Client: My target is the DNA mismatch repair protein MutT from Paenibacillus: MIAQAIVIQDNQVLMVRQAVQRGDIVWNFPGGGIEDHESPEQACIRELYEETGYNVRITGLLHVENEKYTYIAEIIGGGLFLDTTKDWNQDIIELAWIDLNDREKFDGITTPMLMLYLQETNDQPSHIPNQDSADLP

My starting design is an 82-residue minibinder: RRREWDEEEREELKASKEEQEKMYDRLEEKAEELFKRNNNSLIFSDEEWEELGKIAAEYGIPEKYAEGYVMYSYYLYTQSLQ

Computed backbone of the complex, before any changes:
């Protein structure tokens, strides 16, 4: 079982660049395995701290599929830091805020979750043009 | 830890990044056509959304995610206006 989080600020998403067993190097949302004594939410919060240095609060559950929990989270403390001296971070090459328009950083694993996030957080509606008039009166 | 989990999912996802970009190109072309047809709006009919869903399905992406991909393309467009 895996828990991960989407953390978005200023049109950027928090991601880790990591090596997978097939030799690929990919960008993923921060997260990892759920330990025996924790809930998926607890695992998500722990993994975010371990991998990114941030303390987060879960604000929603976005999706659950194949024993993978994807949460929406917000930063409540800490700071961007990848501690490469830790064994649990040995597969992580890079930690970064990725601009949401940098399509090349997303793939068939991460793009569907990012798209669900955009739908759930009232980003562009599927059918309604919004003429929000901050008009000059 | 993440590596073991990602191996199984990436094995199921047979499309390379190159094929994903082809999917994006096709979705964007079709969505732009439908956008113009619908008076420069994303108000598509159920049949039009189904057309987009079938394109995603050719690349192993569930049809229900096609709307999200179209919204992502629109999001990228709005960012280019800044």
């Amino acid at each position: 079982m895996i828990a991960q989080a989407i953390v978005i600020q200023d049109n950027q998403v928090l991601m880790v660049r990591q090596a997978v067993q097939r030799g690929d190097i990919v960008w993923n949302f921060p997260g990892g395995g759920i330990e025996d004594h924790e809930s998926p939410e607890q695992a998500c919060i722990r993994e975010l701290y371990e991998e990114t240095g941030y303390n987060v609060r879960i604000t929603g559950l976005l999706h659950v599929e194949n024993e993978k929990y994807t949460y929406i989270a917000e930063i409540i403390g800490g700071g961007l830091f990848l501690d490469t001296t830790k064994d649990w971070n040995q597969d992580i090459i890079e930690l970064a805020w990725i601009d949401l328009n940098d399509r090349e950083k997303f793939d068939g694993i991460t793009t569907p979750m990012l798209m669900l996030y955009l739908q759930e957080t009232n980003d562009q509606p599927s059918h309604i043009p919004n003429q929000d008039s901050a008009d000059l009166p | 830890r993440r590596r073991e989990w990602d191996e199984e999912e990436r094995e199921e996802l047979k499309a390379s990044k190159e094929e994903q970009e082809k999917m994006y190109d096709r979705l964007e072309e079709k969505a732009e056509e439908l956008f113009k047809r619908n008076n420069n709006s994303l108000i598509f009919s159920d049949e039009e959304w189904e057309e987009l869903g079938k394109i995603a399905a050719e690349y192993g992406i569930p049809e229900k995610y096609a709307e999200g991909y179209v919204m992502y393309s629109y999001y990228l467009y709005t960012q280019s206006l800044q």

Where does it sit?

Consultant: The binder's opening loop and first helix lie against target strand residues including I2, V26, N28 and K68. Its second and fourth helices meet the target's loops and helices from L100 to M115. All structures and outcomes here are computed predictions, with no experimental check.

Client: Binder D6, in the opening loop, hydrogen-bonds to target N28. Does D6→G give better affinity than the starting design has?

Consultant: No, predicted affinity is about equal, so the start remains the running best. Glycine makes no lasting contact and the binder shifts, its Y69 reaching target D107 while its E7 leaves target R22. The hydrogen bond appears dispensable.

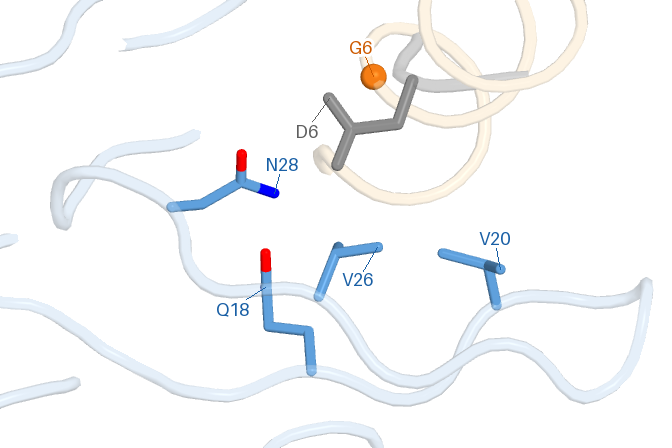
D6→G near target V26 and N28, with the old side chain gray, the new orange and target residues blue. Here and below, any dashes link polar atoms that lie close in one sampled model; the text counts only contacts that most of the models share.

Client: In binder helix 4, Y65 rests on target P112, L76 meets target N101 and R103, E67 grazes target Q119 and S126, and Y74 has no stable partner. How does Y65→E + E67→Q + Y74→V + L76→A affect recognition?

Consultant: Predicted recognition suffers, and the variant has no reliable placement. Losing nonpolar surface at 65 and 76 may be responsible, but the four changes cannot be separated.

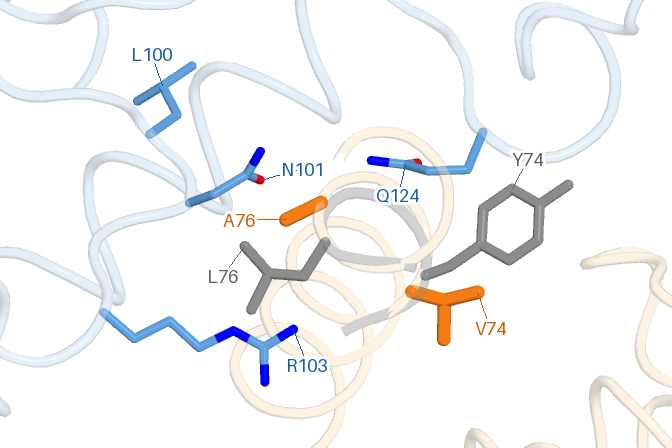
L76→A and Y74→V, with target L100, N101 and R103.

Client: Binder R1 lies against target G32. Is R1→Y + L76→W, which also alters the contact with target N101 and R103, a downgrade?

Consultant: Yes, a predicted downgrade, with no dependable binding arrangement. Tryptophan may be too bulky for leucine's place, or the lost positive side chain may matter.

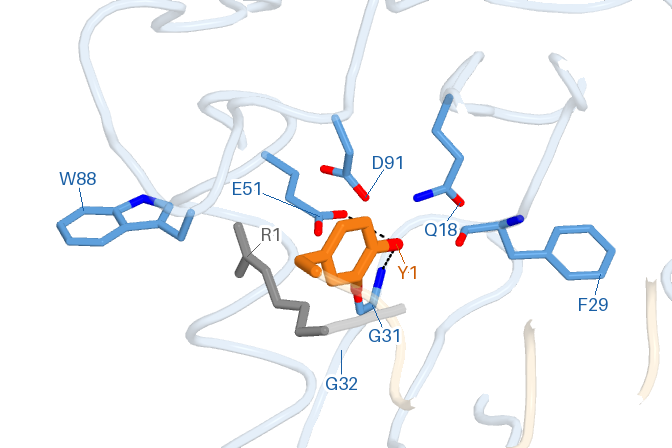
R1→Y near target G31, G32, E51 and W88.

Client: Binder Y75, in helix 4, hydrogen-bonds to target N11 and leans on target L100. Does E67→Q + Y75→L give better affinity?

Consultant: No, predicted affinity is poorer, and the binder's position becomes uncertain. Leucine lacks tyrosine's ring and hydroxyl, which could explain it, although E67→Q may contribute.

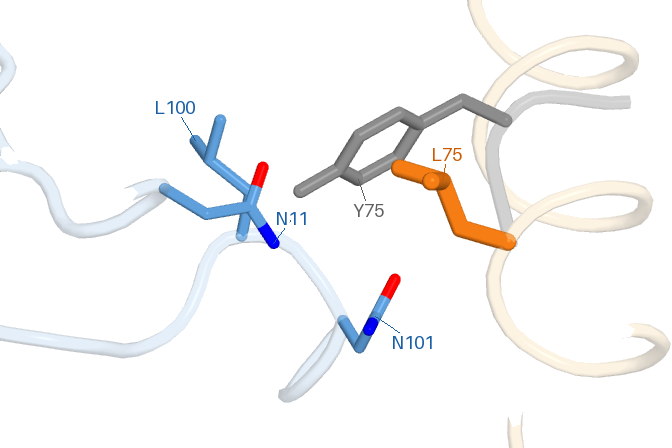
Y75→L beside target N11, L100 and N101.

Client: Binder Y24, in helix 2, sits against target R103. What does Y24→P do to recognition?

Consultant: Recognition is expected to suffer, and no convincing complex emerges. Proline removes the ring and cannot donate a helical backbone hydrogen bond, so it probably disturbs both contact and helix.

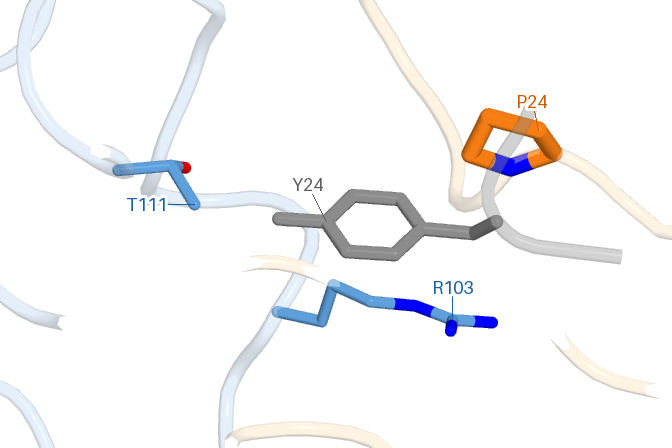
Y24→P laid onto the earlier design's pose, with target R103 and T111.

Client: Binder Y72, in helix 4, hydrogen-bonds to the target's L100 backbone and touches its R103 and M115. Binder D25 only brushes that arginine. Is D6→N + D25→N + Y65→F + Y72→E a downgrade?

Consultant: Yes, a computed downgrade, without a settled pose. I suspect Y72→E, which puts a charge where a ring meets partly nonpolar surface, but it is not isolated.

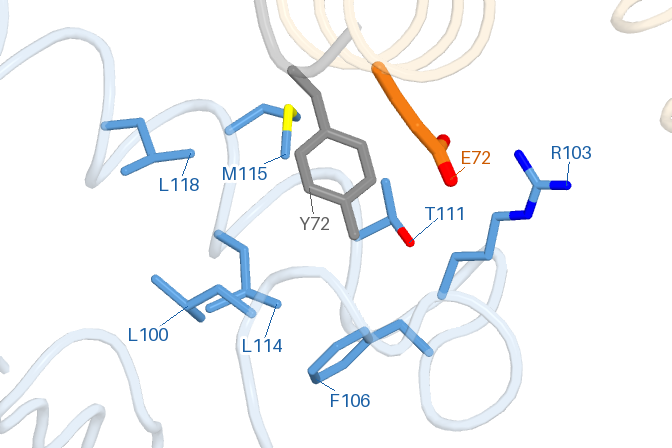
Y72→E among target L100, R103, F106 and M115.

Client: Binder W5, in the opening loop, contacts target I2, and binder Y65 still rests on target P112. Does W5→Y + Y65→F improve affinity?

Consultant: Yes, predicted affinity is better, and this becomes the running best. In a shifted pose, Y5 skims target I2 and Q18, F65 meets target G108, and binder Y69 meets target D107. Binder R3 leaves target A19 and V20, and binder E7 leaves target R22. Trimming the two aromatic side chains may let the binder settle better, though neither change can be credited alone.

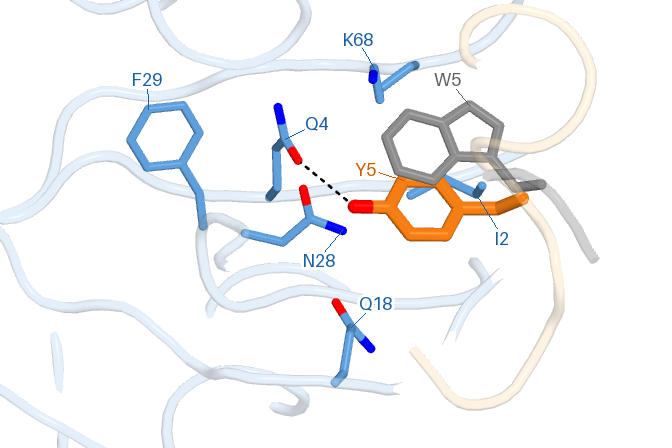
W5→Y near target I2, Q4, Q18 and N28.

Client: Binder M71, in helix 4, lies against target M115. How does M71→E affect recognition?

Consultant: Predicted recognition suffers badly, and the binder cannot be placed with confidence. The likely cause is putting a carboxylate, which prefers water, into a greasy contact between methionines.

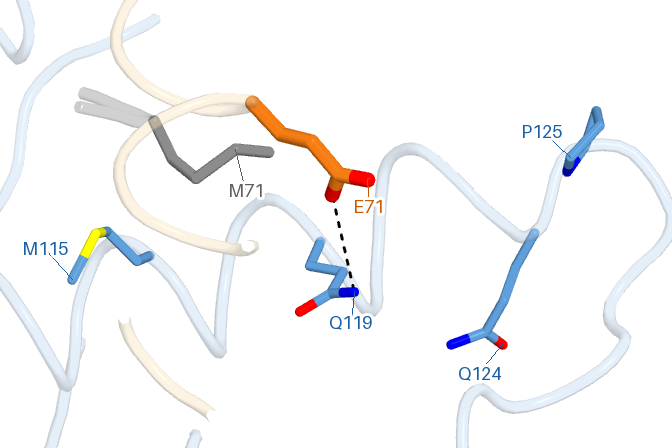
M71→E beside target M115 and Q119.

Client: Binder Y75 now touches target L100 and L118. Is M71→E + Y75→W a downgrade from the running best?

Consultant: Yes, a large predicted downgrade, again with no trustworthy pose. M71→E alone does comparable harm, so we learn only that tryptophan fails to rescue it.

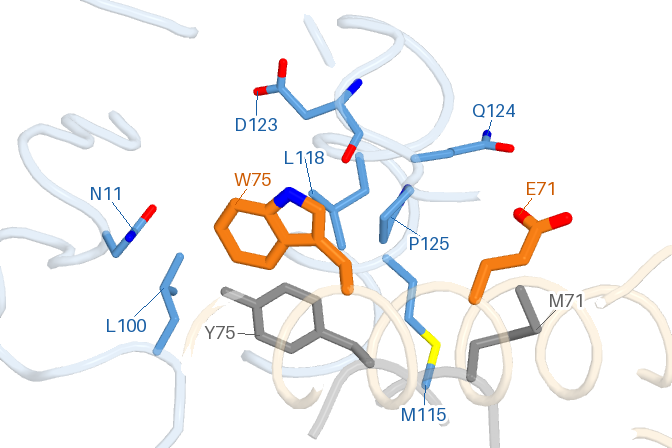
Y75→W and M71→E, with target L100, M115 and L118.

Client: Binder R1 now grazes target E47 and W88, and binder E67 has no regular partner. Binder Y72 keeps its backbone partner and contacts target R103, F106 and T111. Does R1→Y + E67→P + Y72→V + Y75→F give better affinity?

Consultant: No, modelled affinity is far poorer, and the docking is unresolved. Proline could distort helix 4, and valine cannot supply the reach or hydroxyl of Y72, but the blame cannot be divided.

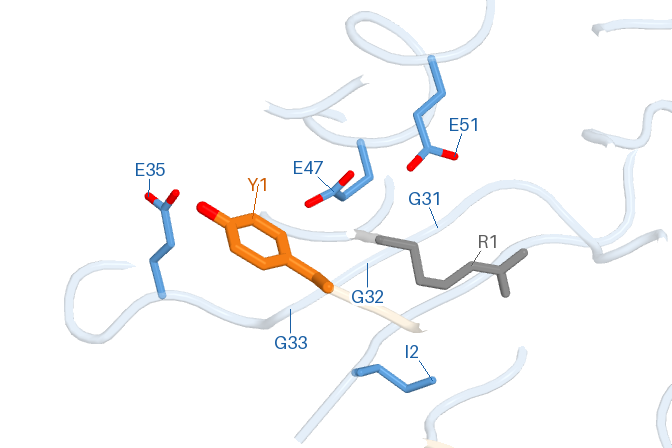
R1→Y near target G32, E35, E47 and E51.

Client: Binder Y5 lightly touches target I2 and Q18, while binder L76 still meets target N101 and R103. What is the effect of Y5→N + L76→M on recognition?

Consultant: Recognition falls sharply in the prediction, leaving no clear binding mode. Either the ring at 5 matters more than its faint contacts suggest, or flexible methionine replaces branched leucine poorly, or both.

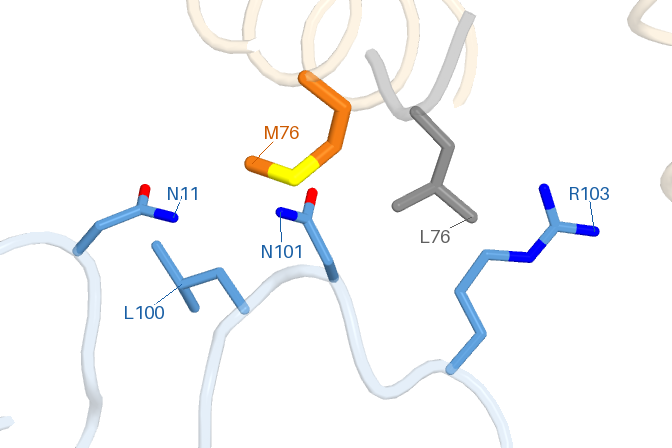
L76→M beside target L100, N101 and R103.

Client: Binder Y69, in helix 4, covers target D107 and G108 and hydrogen-bonds to the latter's backbone. Should Y69→M be considered a downgrade?

Consultant: No, it is a large predicted upgrade and the new running best. M69 keeps both neighbours, and its own backbone hydrogen-bonds to target T111. As the pose shifts, binder R2 bonds to the target's F29 backbone, binder E11 forms a salt bridge with target R22, and binder Q20 reaches target D107. Binder Y75 leaves target L100. A slimmer, flexible side chain probably lets the helix seat better against this target loop.

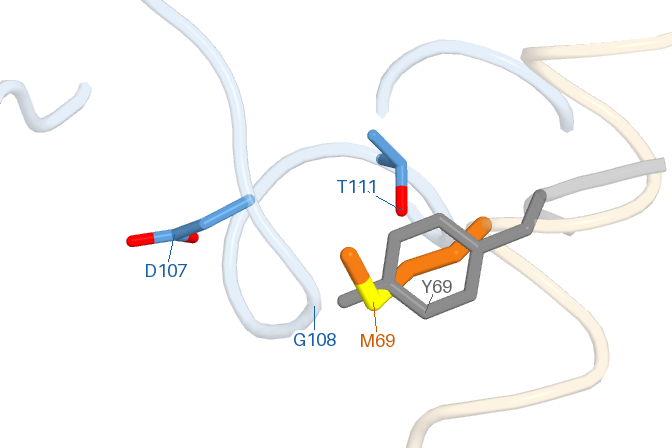
Y69→M with target D107, G108 and T111.

Client: Binder R10, in helix 1, lies on the target's V26 and I109, hydrogen-bonds to its N28 and forms a salt bridge with its D107. Does R10→Q improve affinity?

Consultant: No, predicted affinity is about equal, and the running best keeps R10. Q10 retains only target I109. The shifted binder also loses its salt bridge to target R22 and hydrogen bonds to the backbone of target E104 and F106. The contacts do not explain why this costs so little.

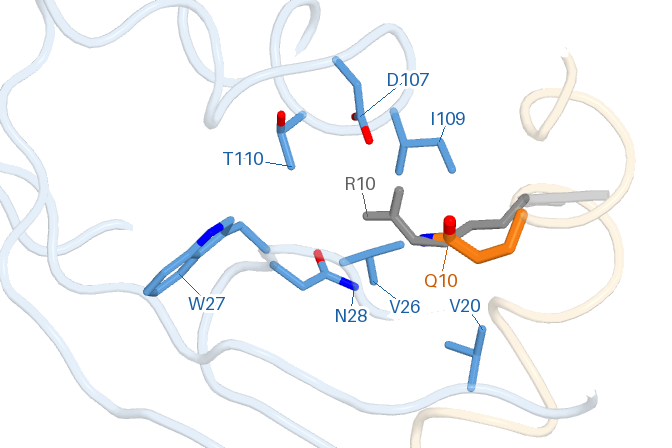
R10→Q among target V26, N28, D107 and I109.

Client: Binder R3 and E12 make no persistent contact. Binder E21, in helix 2, forms a salt bridge with target R103 but sits near the like charge of target E104. How does R3→Q + R10→Q + E12→V + E21→M affect recognition?

Consultant: Predicted recognition improves, and all four changes enter the running best. V12 rests on target G108 and I109, M21 lies along target R103 and E104, and both glutamines make only glancing contacts. Binder Y5 moves from target I2 to V20 and hydrogen-bonds to target Q21 and N28, while binder D6 loses a salt bridge to target K68. Added nonpolar contact and relief of charge repulsion are plausible reasons, though neither is isolated.

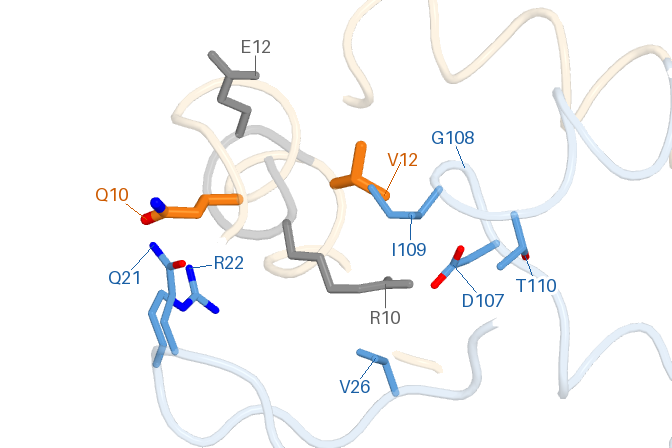
R10→Q and E12→V, with target Q21, R22, G108 and I109.

Client: Binder I43 is in a loop and now has no consistent target contact. Is I43→N a downgrade?

Consultant: Yes, a severe one in the prediction. N43 finds no partner either, yet the pose moves. Binder Y5 loses both hydrogen bonds, and binder Q20 loses its bond to the target's F106 backbone. Isoleucine may support the binder's own fold, making the effect indirect.

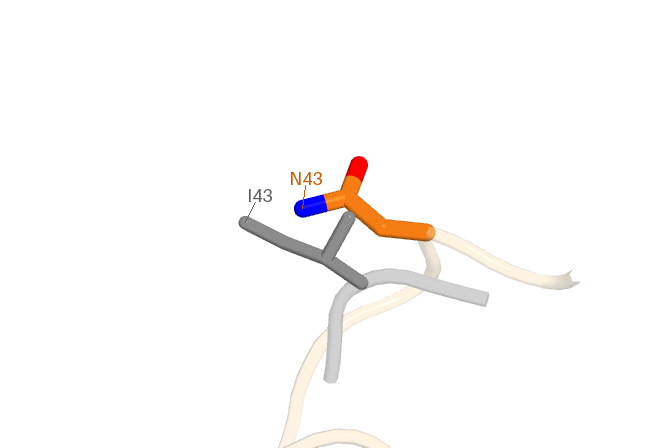
I43→N with the old binder laid onto the new pose and no target residue close enough to draw.

Client: Binder E9 forms a salt bridge with target K68 and touches target I109, and binder E28 pairs with target R103. Binder Q10 brushes target Q21 and, like binder K14, target R22. Does E9→L + Q10→F + K14→Y + E28→D give better affinity?

Consultant: No, expected affinity is much poorer, with no credible placement. Leucine cannot form the first salt bridge, shorter aspartate may strain the second, and the new rings may crowd the site. Any of these could contribute.

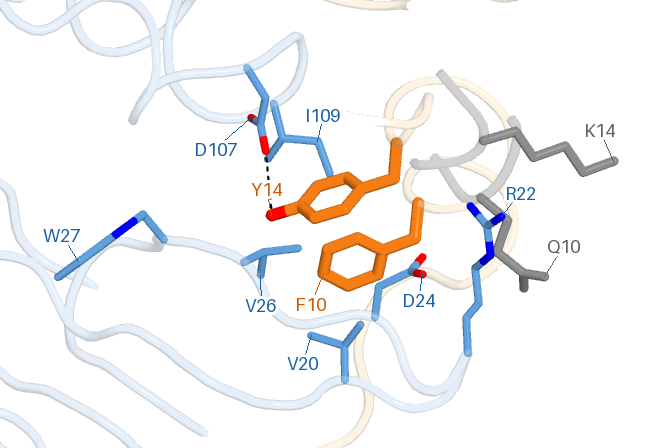
Q10→F and K14→Y near target R22, D24 and V26.

Client: Which design is best overall?

Consultant: The one carrying R3→Q + W5→Y + R10→Q + E12→V + E21→M + Y65→F + Y69→M. It has a confidently modelled interface and is predicted to bind far better than the start: RRQEYDEEEQEVLKASKEEQMKMYDRLEEKAEELFKRNNNSLIFSDEEWEELGKIAAEYGIPEKFAEGMVMYSYYLYTQSLQ

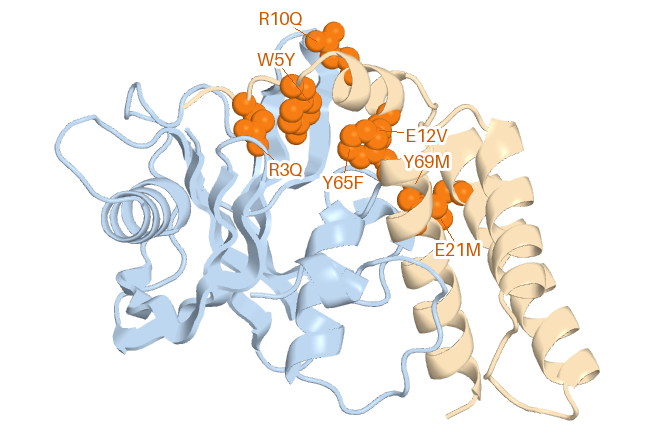
The whole final complex, target pale blue and binder pale orange, with side chains that differ from the start as orange spheres.

Client: What does this target want from a binder?

Consultant: The predictions favor nonpolar side chains against the target's D107 to I109 loop. Methionine at binder position 69 has the clearest support, while F65 and V12 arrive with other changes. Target R103 is surrounded by binder M21, Y24, Y72 and L76, with salt bridges from the acidic D25 and E28. Binder M71, Y72 and Y75 cover the hydrophobic patch around target M115. At the other end, binder Y5 offers a ring and hydrogen bonds, and binder R1 and E9 pair with target E47 and K68.

The predictions argue against glutamate at binder position 71, proline at 24 and asparagine at 43, even though 43 lies off the interface. Replacing Y72, Y75 or L76 also looks risky, although that evidence comes only from combined changes.